The target was the protein component of ribonuclease P from Actinomycetaceae, part of the enzyme that trims the 5′ ends of precursor tRNAs. Its site comprised a helix bearing exposed phenylalanines, the edge of a neighbouring β-sheet, and a rim rich in lysine and arginine.

Target sequence: MLSSDHRMRRSEDFAAAFSGVRGNSRRLQVAIGENHAADEITGPHPVRVGFAVSKKVGNSVVRHRLTRQLRHIVREKLGELNDGECVVVRAFPAANGSTYAQLTADFDRALHRARKQQTGQRTRRN

The binder was a 63-residue miniprotein with two helices joined by a loop.

Starting sequence: HMTKLEELRALRRRLVRAFEIVFAEAGPPMVFSAEAERKINMLTKDIATIDRLIAIAKEEEAQ

In silico complex, binder last:
Amino acid sequence: MLSSDHRMRRSEDFAAAFSGVRGNSRRLQVAIGENHAADEITGPHPVRVGFAVSKKVGNSVVRHRLTRQLRHIVREKLGELNDGECVVVRAFPAANGSTYAQLTADFDRALHRARKQQTGQRTRRN
Amino acid sequence: HMTKLEELRALRRRLVRAFEIVFAEAGPPMVFSAEAERKINMLTKDIATIDRLIAIAKEEEAQ
């Protein structure tokens, strides 16, 4: 569902995301970082989105289904993400059995919290 | 003898290499056990701390 331009594959991008800002909700974490070594010449890359799923969420069928739901949510919300970013959506055990609406609300909540930390870091005075 | 920046950058590279090992075992989508989650949290917190220390050291050298 996400195009190959938005798909995160590299460990460096995952490390960049997890080392950046993070926002939590009950079911999800959104981690946002930047990894820019090549962007100077070609401009910022399209946002890259990756997924990390707790093994405790369920078996491989459950985890695959959950990941597919999260991909769909992120695709609908790509306009809220910025080029040059590496974004990882982490699913916690509470995501098991959650509805699409609950996951969507949790994504929005987690993203909002991550953005607040990002703004606070840039404008922090001490 | 190594400068402060050289030491911090060397530490950062070692932490990134350790993260790559965890990532290779998990793969995309990254599936994390409780142990992998602890390793990810510890390594990425340390990387973030080192990045902040690098930024401070750069500012100190520029002043």

All structures and binding outcomes described here were computed from models of the complex, and none was measured.

## Round 1: Phe19→Leu

The substitution Phe19→Leu lay in the binder's first helix, where the ring had rested against target Phe14, Ala15 and Phe18. When it was introduced, predicted binding became far tighter, and the variant was carried forward as the running best.

Leucine kept the contacts with target Ala15 and Phe18. Binder Phe23 now reached both as well, giving up target Arg10, while binder Glu20 settled against target Glu12 and binder Pro29 left target Phe51 and Thr67. The smaller hydrophobic side chain probably let the two helices seat more snugly.

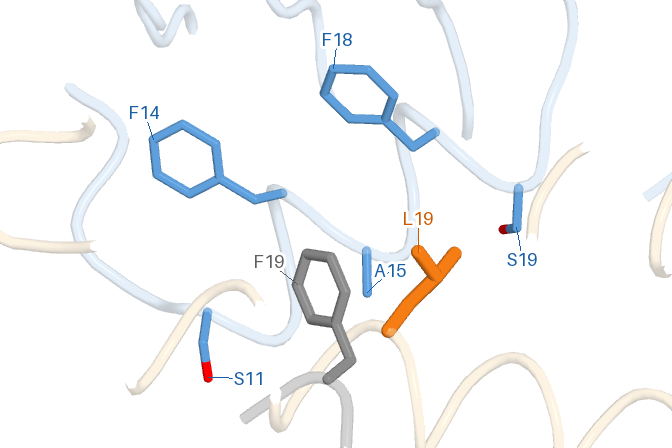
Phe19→Leu, with the old side chain in gray, the new one in orange, and target residues including Phe14, Ala15 and Phe18 in blue. Dashes in these pictures mark polar contacts in a single prediction; the description keeps to bonds found in a majority of the models.

## Round 2: Phe23→Trp

One turn along, Phe23→Trp enlarged a binder ring that lay among target Ser11, Phe14, Ala15 and Phe18. Modelled with the target, the variant seemed a far weaker binder. It could not be placed reliably, so the cause remained uncertain, but the indole may have been too large for the space.

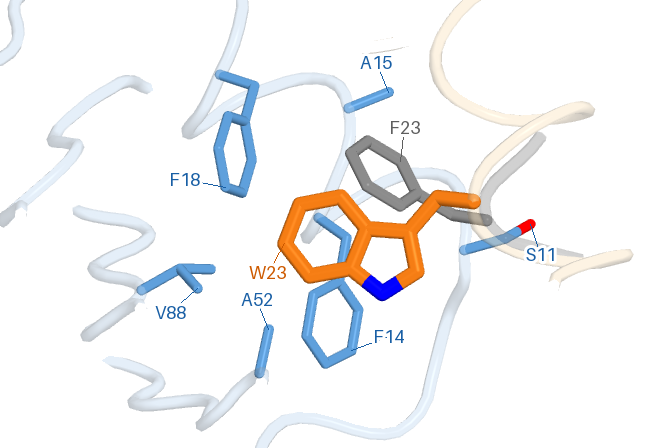
Phe23→Trp, laid onto the earlier design's pose beside target Ser11, Phe14, Ala15 and Phe18.

## Round 3: Glu37→Ser

In the binder's second helix, Glu37→Ser removed a carboxylate that had formed a salt bridge with target Arg90. In terms of predicted binding, this was a step backward from the running best. Serine still hydrogen-bonded to that arginine, but a short, neutral group presumably suited this basic patch less well than a longer, acidic one.

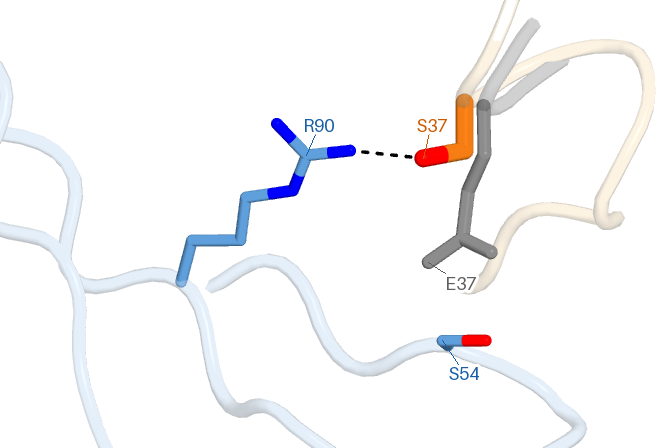
Glu37→Ser, shown with target Ser54 and Arg90.

## Round 4: Met30→Ala

Met30→Ala shortened a binder loop residue that touched target Phe14 and Ala52 and shared a backbone hydrogen bond with target Val53. With it included, the binder was expected to underperform the running best.

Alanine retained all these partners, although binder Phe32 lost touch with target Phe18 and Arg90. A methyl group probably filled too little of the space between the target's helix and strand.

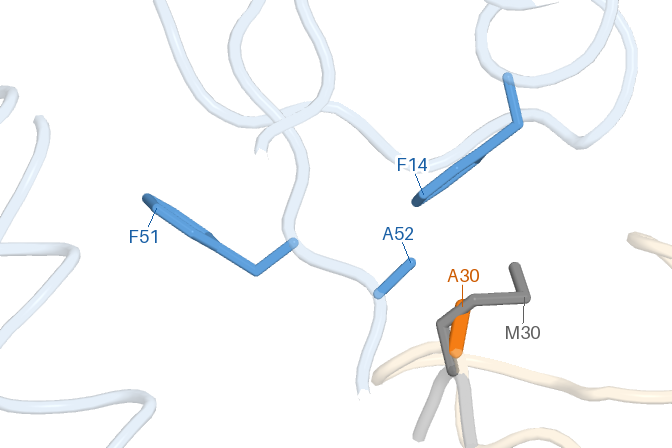
Met30→Ala, shown with target Phe14, Phe51 and Ala52.

## Round 5: Asp51→Gln

Asp51→Gln lengthened and neutralized a residue in the binder's second helix that had only grazed target Ser19. When it was introduced, predicted binding held steady, and the substitution was not kept. Glutamine formed a hydrogen bond to the backbone of target Ser19 while binder Arg12 lost its own, so one bond may simply have replaced another.

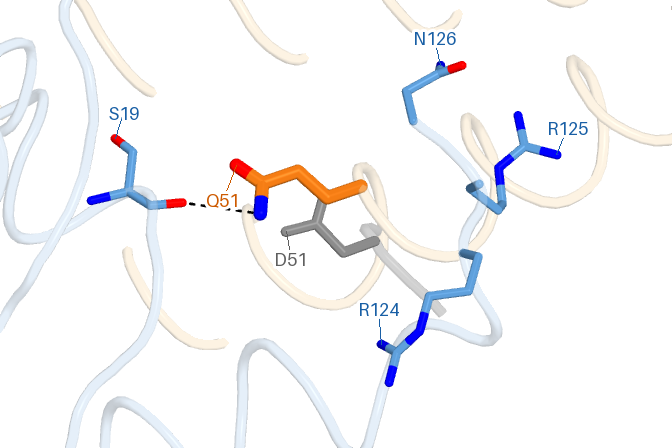
Asp51→Gln, near target Ser19, Arg124, Arg125 and Asn126.

## Round 6: Ala55→Met

Further along that helix, Ala55→Met placed a long side chain where alanine had made no lasting contact with the target. The modelled variant seemed no different as a binder, and the running best stood. Methionine lay against target Arg124 and Arg125, but contact with this charged and probably mobile tail apparently counted for little.

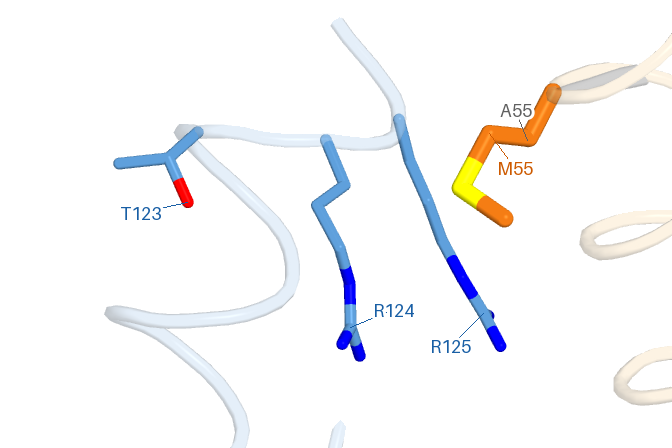
Ala55→Met, beside target Thr123, Arg124 and Arg125.

## Round 7: Phe32→Tyr

Phe32→Tyr added a hydroxyl to a ring in the binder's loop. The phenylalanine had touched target Phe18, Ala52 and Arg90, with its backbone hydrogen-bonded to those of target Val53 and Lys55. For predicted binding, the substitution was a setback.

Tyrosine preserved the backbone bonds, added contacts with target Val53 and Ser54, and hydrogen-bonded to target Arg90, but no longer touched target Phe18. The larger, more polar ring may have fitted less comfortably, at a cost the new bond did not repay.

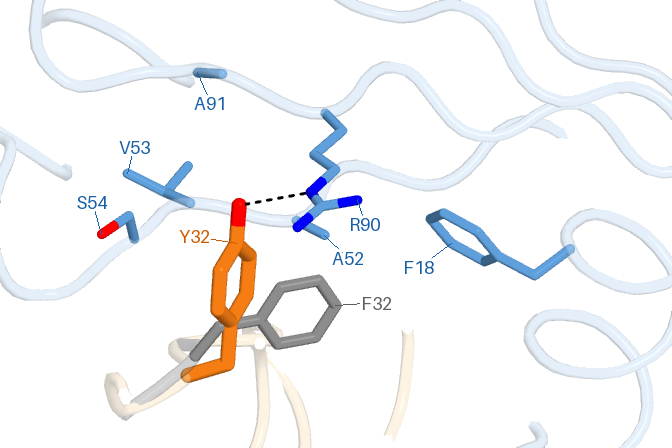
Phe32→Tyr, among target Phe18, Ala52, Val53, Ser54 and Arg90.

## Round 8: Val31→Gln

Val31→Gln replaced the adjacent binder loop residue, which had leaned on target Lys55 and Arg63. With glutamine present, the binder was predicted to fall far short of the running best, and no dependable bound arrangement emerged. Valine's β-branched shape favors an extended backbone, so it may have steadied the loop while covering the aliphatic stems of those basic side chains.

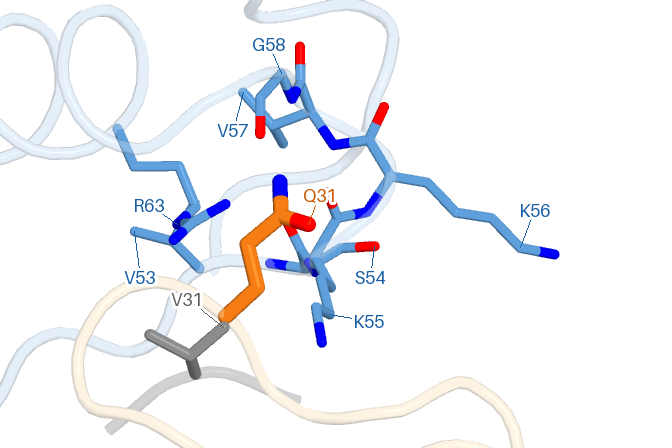
Val31→Gln, laid onto the earlier design's pose near target Val53, Lys55 and Arg63.

## Round 9: Phe23→His

Phe23→His put a smaller, polar ring at the binder position facing target Ser11, Phe14, Ala15 and Phe18. Its introduction gave far looser predicted binding, and the model settled on no trustworthy complex. Aromatic character alone was apparently insufficient, perhaps because imidazole is costly to bury against a largely nonpolar surface.

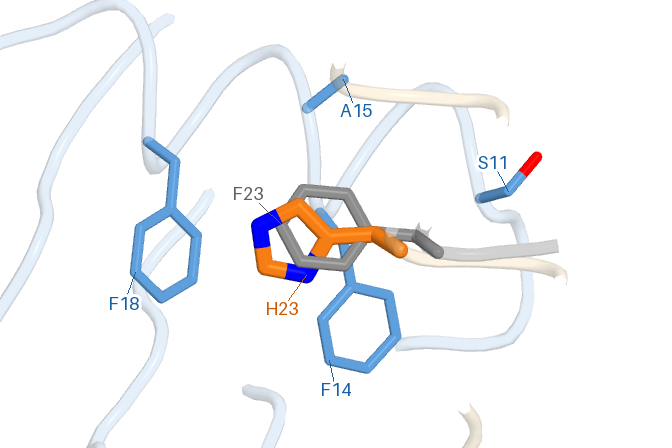
Phe23→His, superimposed on the earlier design's pose with target Ser11, Phe14, Ala15 and Phe18.

## Round 10: Glu20→Asp

Glu20→Asp removed one methylene from a residue in the binder's first helix that touched target Ala15 and the like-charged target Glu12. In the model, this variant appeared to be a far weaker binder.

Its position on the target was too uncertain for contacts to explain the result. Aspartate's shorter reach and lower helix propensity were both plausible causes.

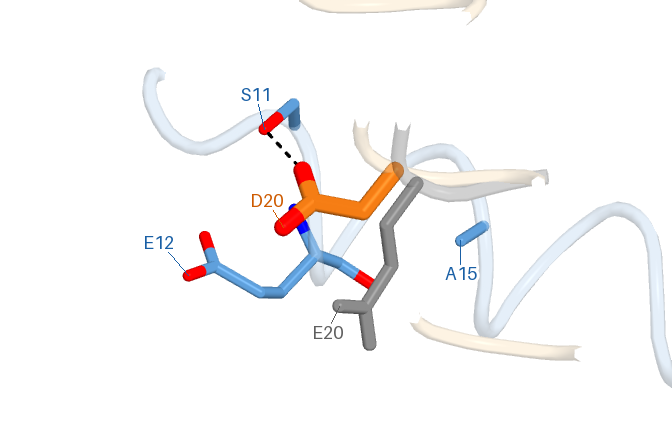
Glu20→Asp, shown with target Ser11, Glu12 and Ala15.

## Round 11: Thr44→Tyr

In the binder's second helix, Thr44→Tyr replaced a compact residue nestled against target Phe18 and Arg22. In terms of computed binding, it was a large step backward.

Tyrosine kept contact with target Arg22 and hydrogen-bonded to target Gln117, but left target Phe18. Binder Phe32 also parted from target Phe18 and Arg90, suggesting that the bulky ring disturbed the fit beyond its own position.

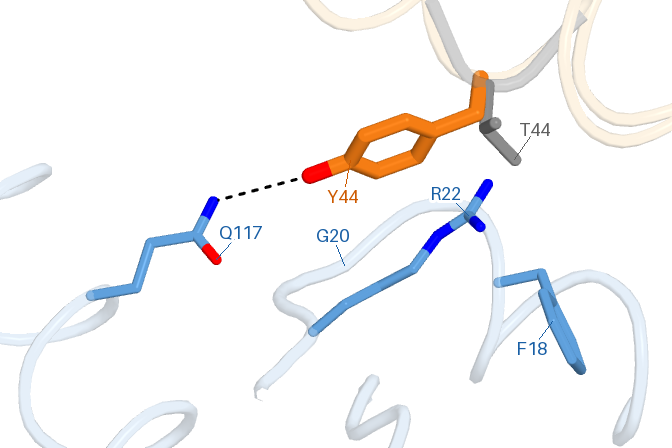
Thr44→Tyr, among target Phe18, Gly20, Arg22 and Gln117.

## Round 12: Phe32→Leu

Phe32→Leu exchanged the binder loop's ring, which touched target Phe18, Ala52 and Arg90, for a branched aliphatic group. With it included, the binder was predicted to outbind the running best, and it was carried forward alongside Phe19→Leu.

Leucine gave up target Phe18 but kept target Ala52 and Arg90, along with the backbone bonds to target Val53 and Lys55. Binder Glu37 lost its salt bridge to target Arg90, while binder Asp51 gained one to target Arg125, which also came near the like-charged binder Arg12. These mixed changes offered no single explanation, but the contrast with tyrosine suggested that a smaller nonpolar residue fitted better.

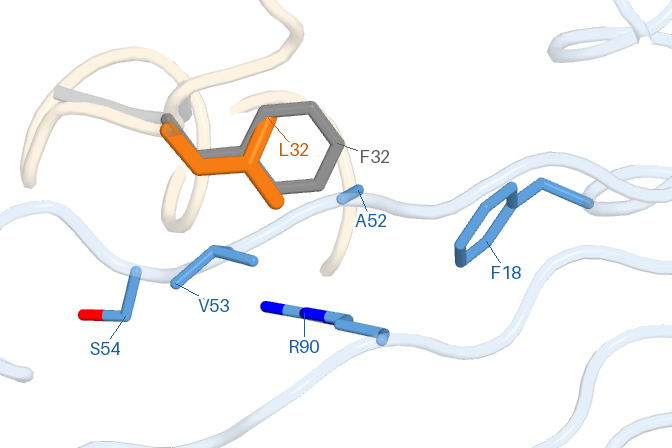
Phe32→Leu, among target Phe18, Ala52, Val53, Ser54 and Arg90.

## Round 13: Glu20→Arg

Glu20→Arg reversed the charge of the binder residue lying against target Glu12 and Ala15. When it was introduced, predicted binding stayed level, so glutamate was retained.

Arginine touched target Ser11 and Glu12, removing the pairing of like charges, while target Arg125 parted from binder Arg12 and Asp51. Taken with the aspartate result, this suggested that length or helix propensity mattered more here than charge.

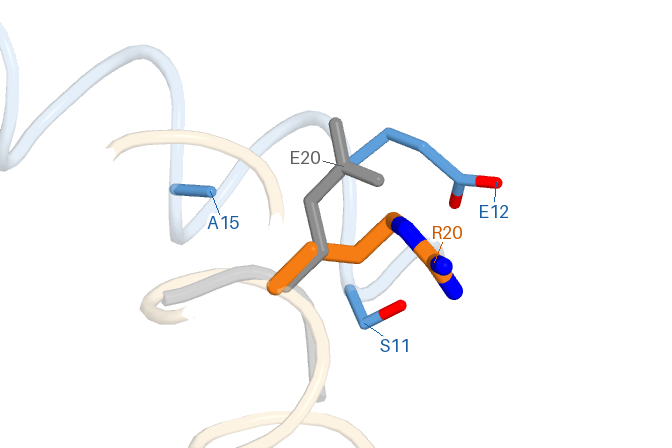
Glu20→Arg, beside target Ser11, Glu12 and Ala15.

## Round 14: Phe23→Arg

Phe23→Arg put a flexible, charged chain where the binder's ring had met target Ser11, Phe14, Ala15 and Phe18. Modelled in complex, the variant seemed a much weaker binder, with no well-defined placement. As with tryptophan and histidine, the likely reason was that the patch called for both the size and the nonpolar character of a phenyl ring.

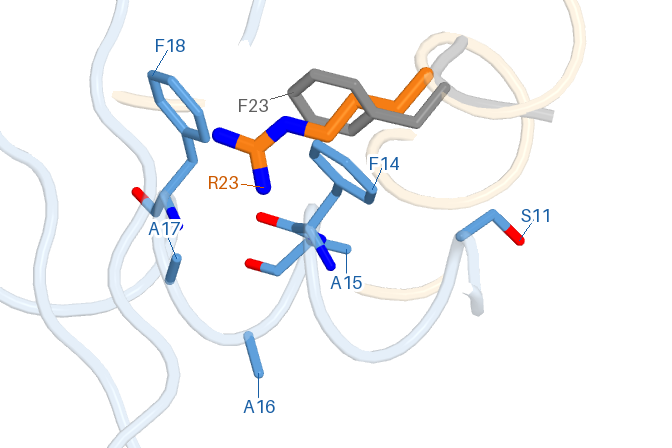
Phe23→Arg, laid onto the earlier design's pose beside target Ser11, Phe14, Ala15 and Phe18.

## Round 15: Glu59→Ala

Near the end of the binder's second helix, Glu59→Ala removed a charge that had no consistent partner on the target. For predicted binding it was neither a gain nor a loss, and it was not kept. Alanine likewise found no partner. The salt bridge between binder Asp51 and target Arg125 disappeared, suggesting that it had contributed little.

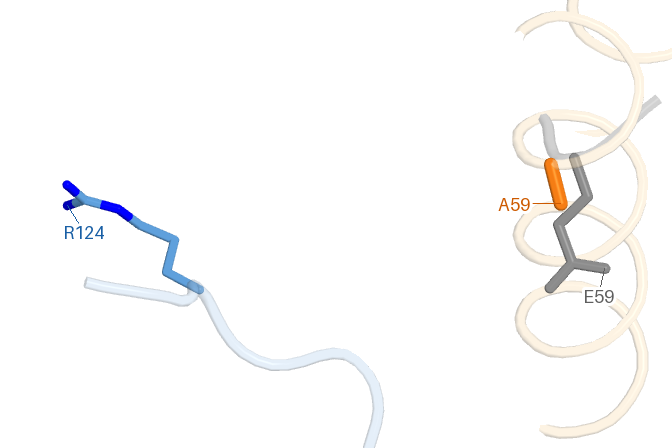
Glu59→Ala, shown with target Arg124.

## Round 16: Arg52→Lys

Arg52→Lys conserved the charge of a residue in the binder's second helix that only brushed target Arg124. With lysine in place, predicted binding closely tracked that of the running best, which remained unchanged. Lysine made no persistent target contact, and there had probably been little to lose.

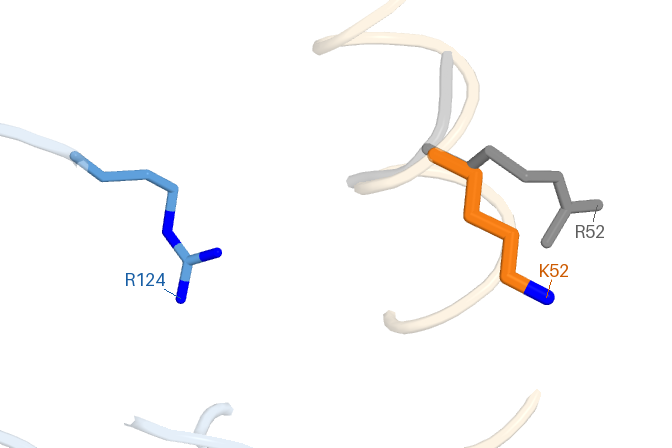
Arg52→Lys, shown with target Arg124.

## Round 17: Arg52→Ile

Arg52→Ile made the same binder position hydrophobic, replacing the arginine that had skimmed target Arg124. On its introduction, predicted binding again held steady, and it was not adopted. Isoleucine made a similarly glancing contact, and binder Arg12 no longer lay near target Arg125. The position seemed too peripheral for its chemistry to matter.

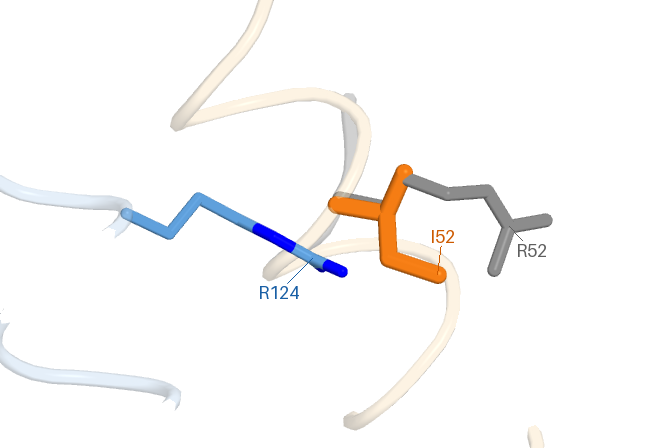
Arg52→Ile, shown with target Arg124.

## The resulting design

The best design overall carried Phe19→Leu/Phe32→Leu. It had a confidently modelled interface and was predicted to bind far better than the start.

Final sequence: HMTKLEELRALRRRLVRALEIVFAEAGPPMVLSAEAERKINMLTKDIATIDRLIAIAKEEEAQ

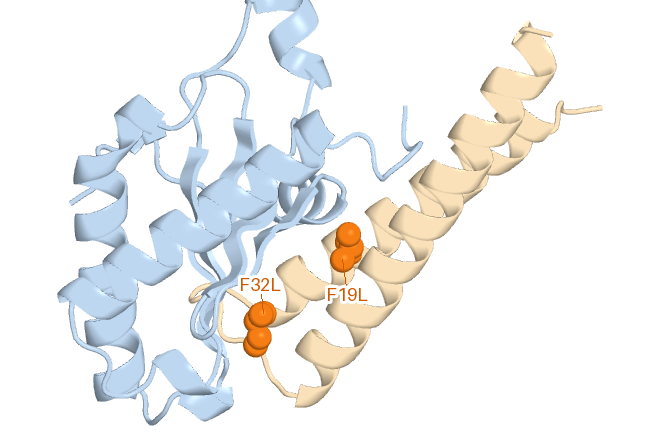
The whole final complex, with the target in pale blue, the binder in pale orange and the Phe19→Leu/Phe32→Leu side chains as orange spheres.

## What the predictions favored

Against the target helix bearing Phe14, Ala15 and Phe18, the predictions favored closely sized hydrophobic residues: leucine at binder position 19 and phenylalanine at 23, where larger, polar and charged replacements all fared far worse. Binder position 20 accepted glutamate or arginine but not the shorter aspartate, and position 44 was better served by compact threonine than by tyrosine.

Along the target's strand edge, they favored a binder loop that paired through its backbone with target Val53 and Lys55 and carried nonpolar side chains: methionine at 30, valine at 31 and leucine at 32. Nearby, binder position 37 did better with glutamate than with serine.

Substitutions at binder positions 51, 52, 55 and 59, toward the target's basic tail, made little predicted difference. The changes to avoid lay in the central interface, where added bulk, added polarity or trimming binder Met30 to alanine weakened modelled binding, even when a new hydrogen bond formed.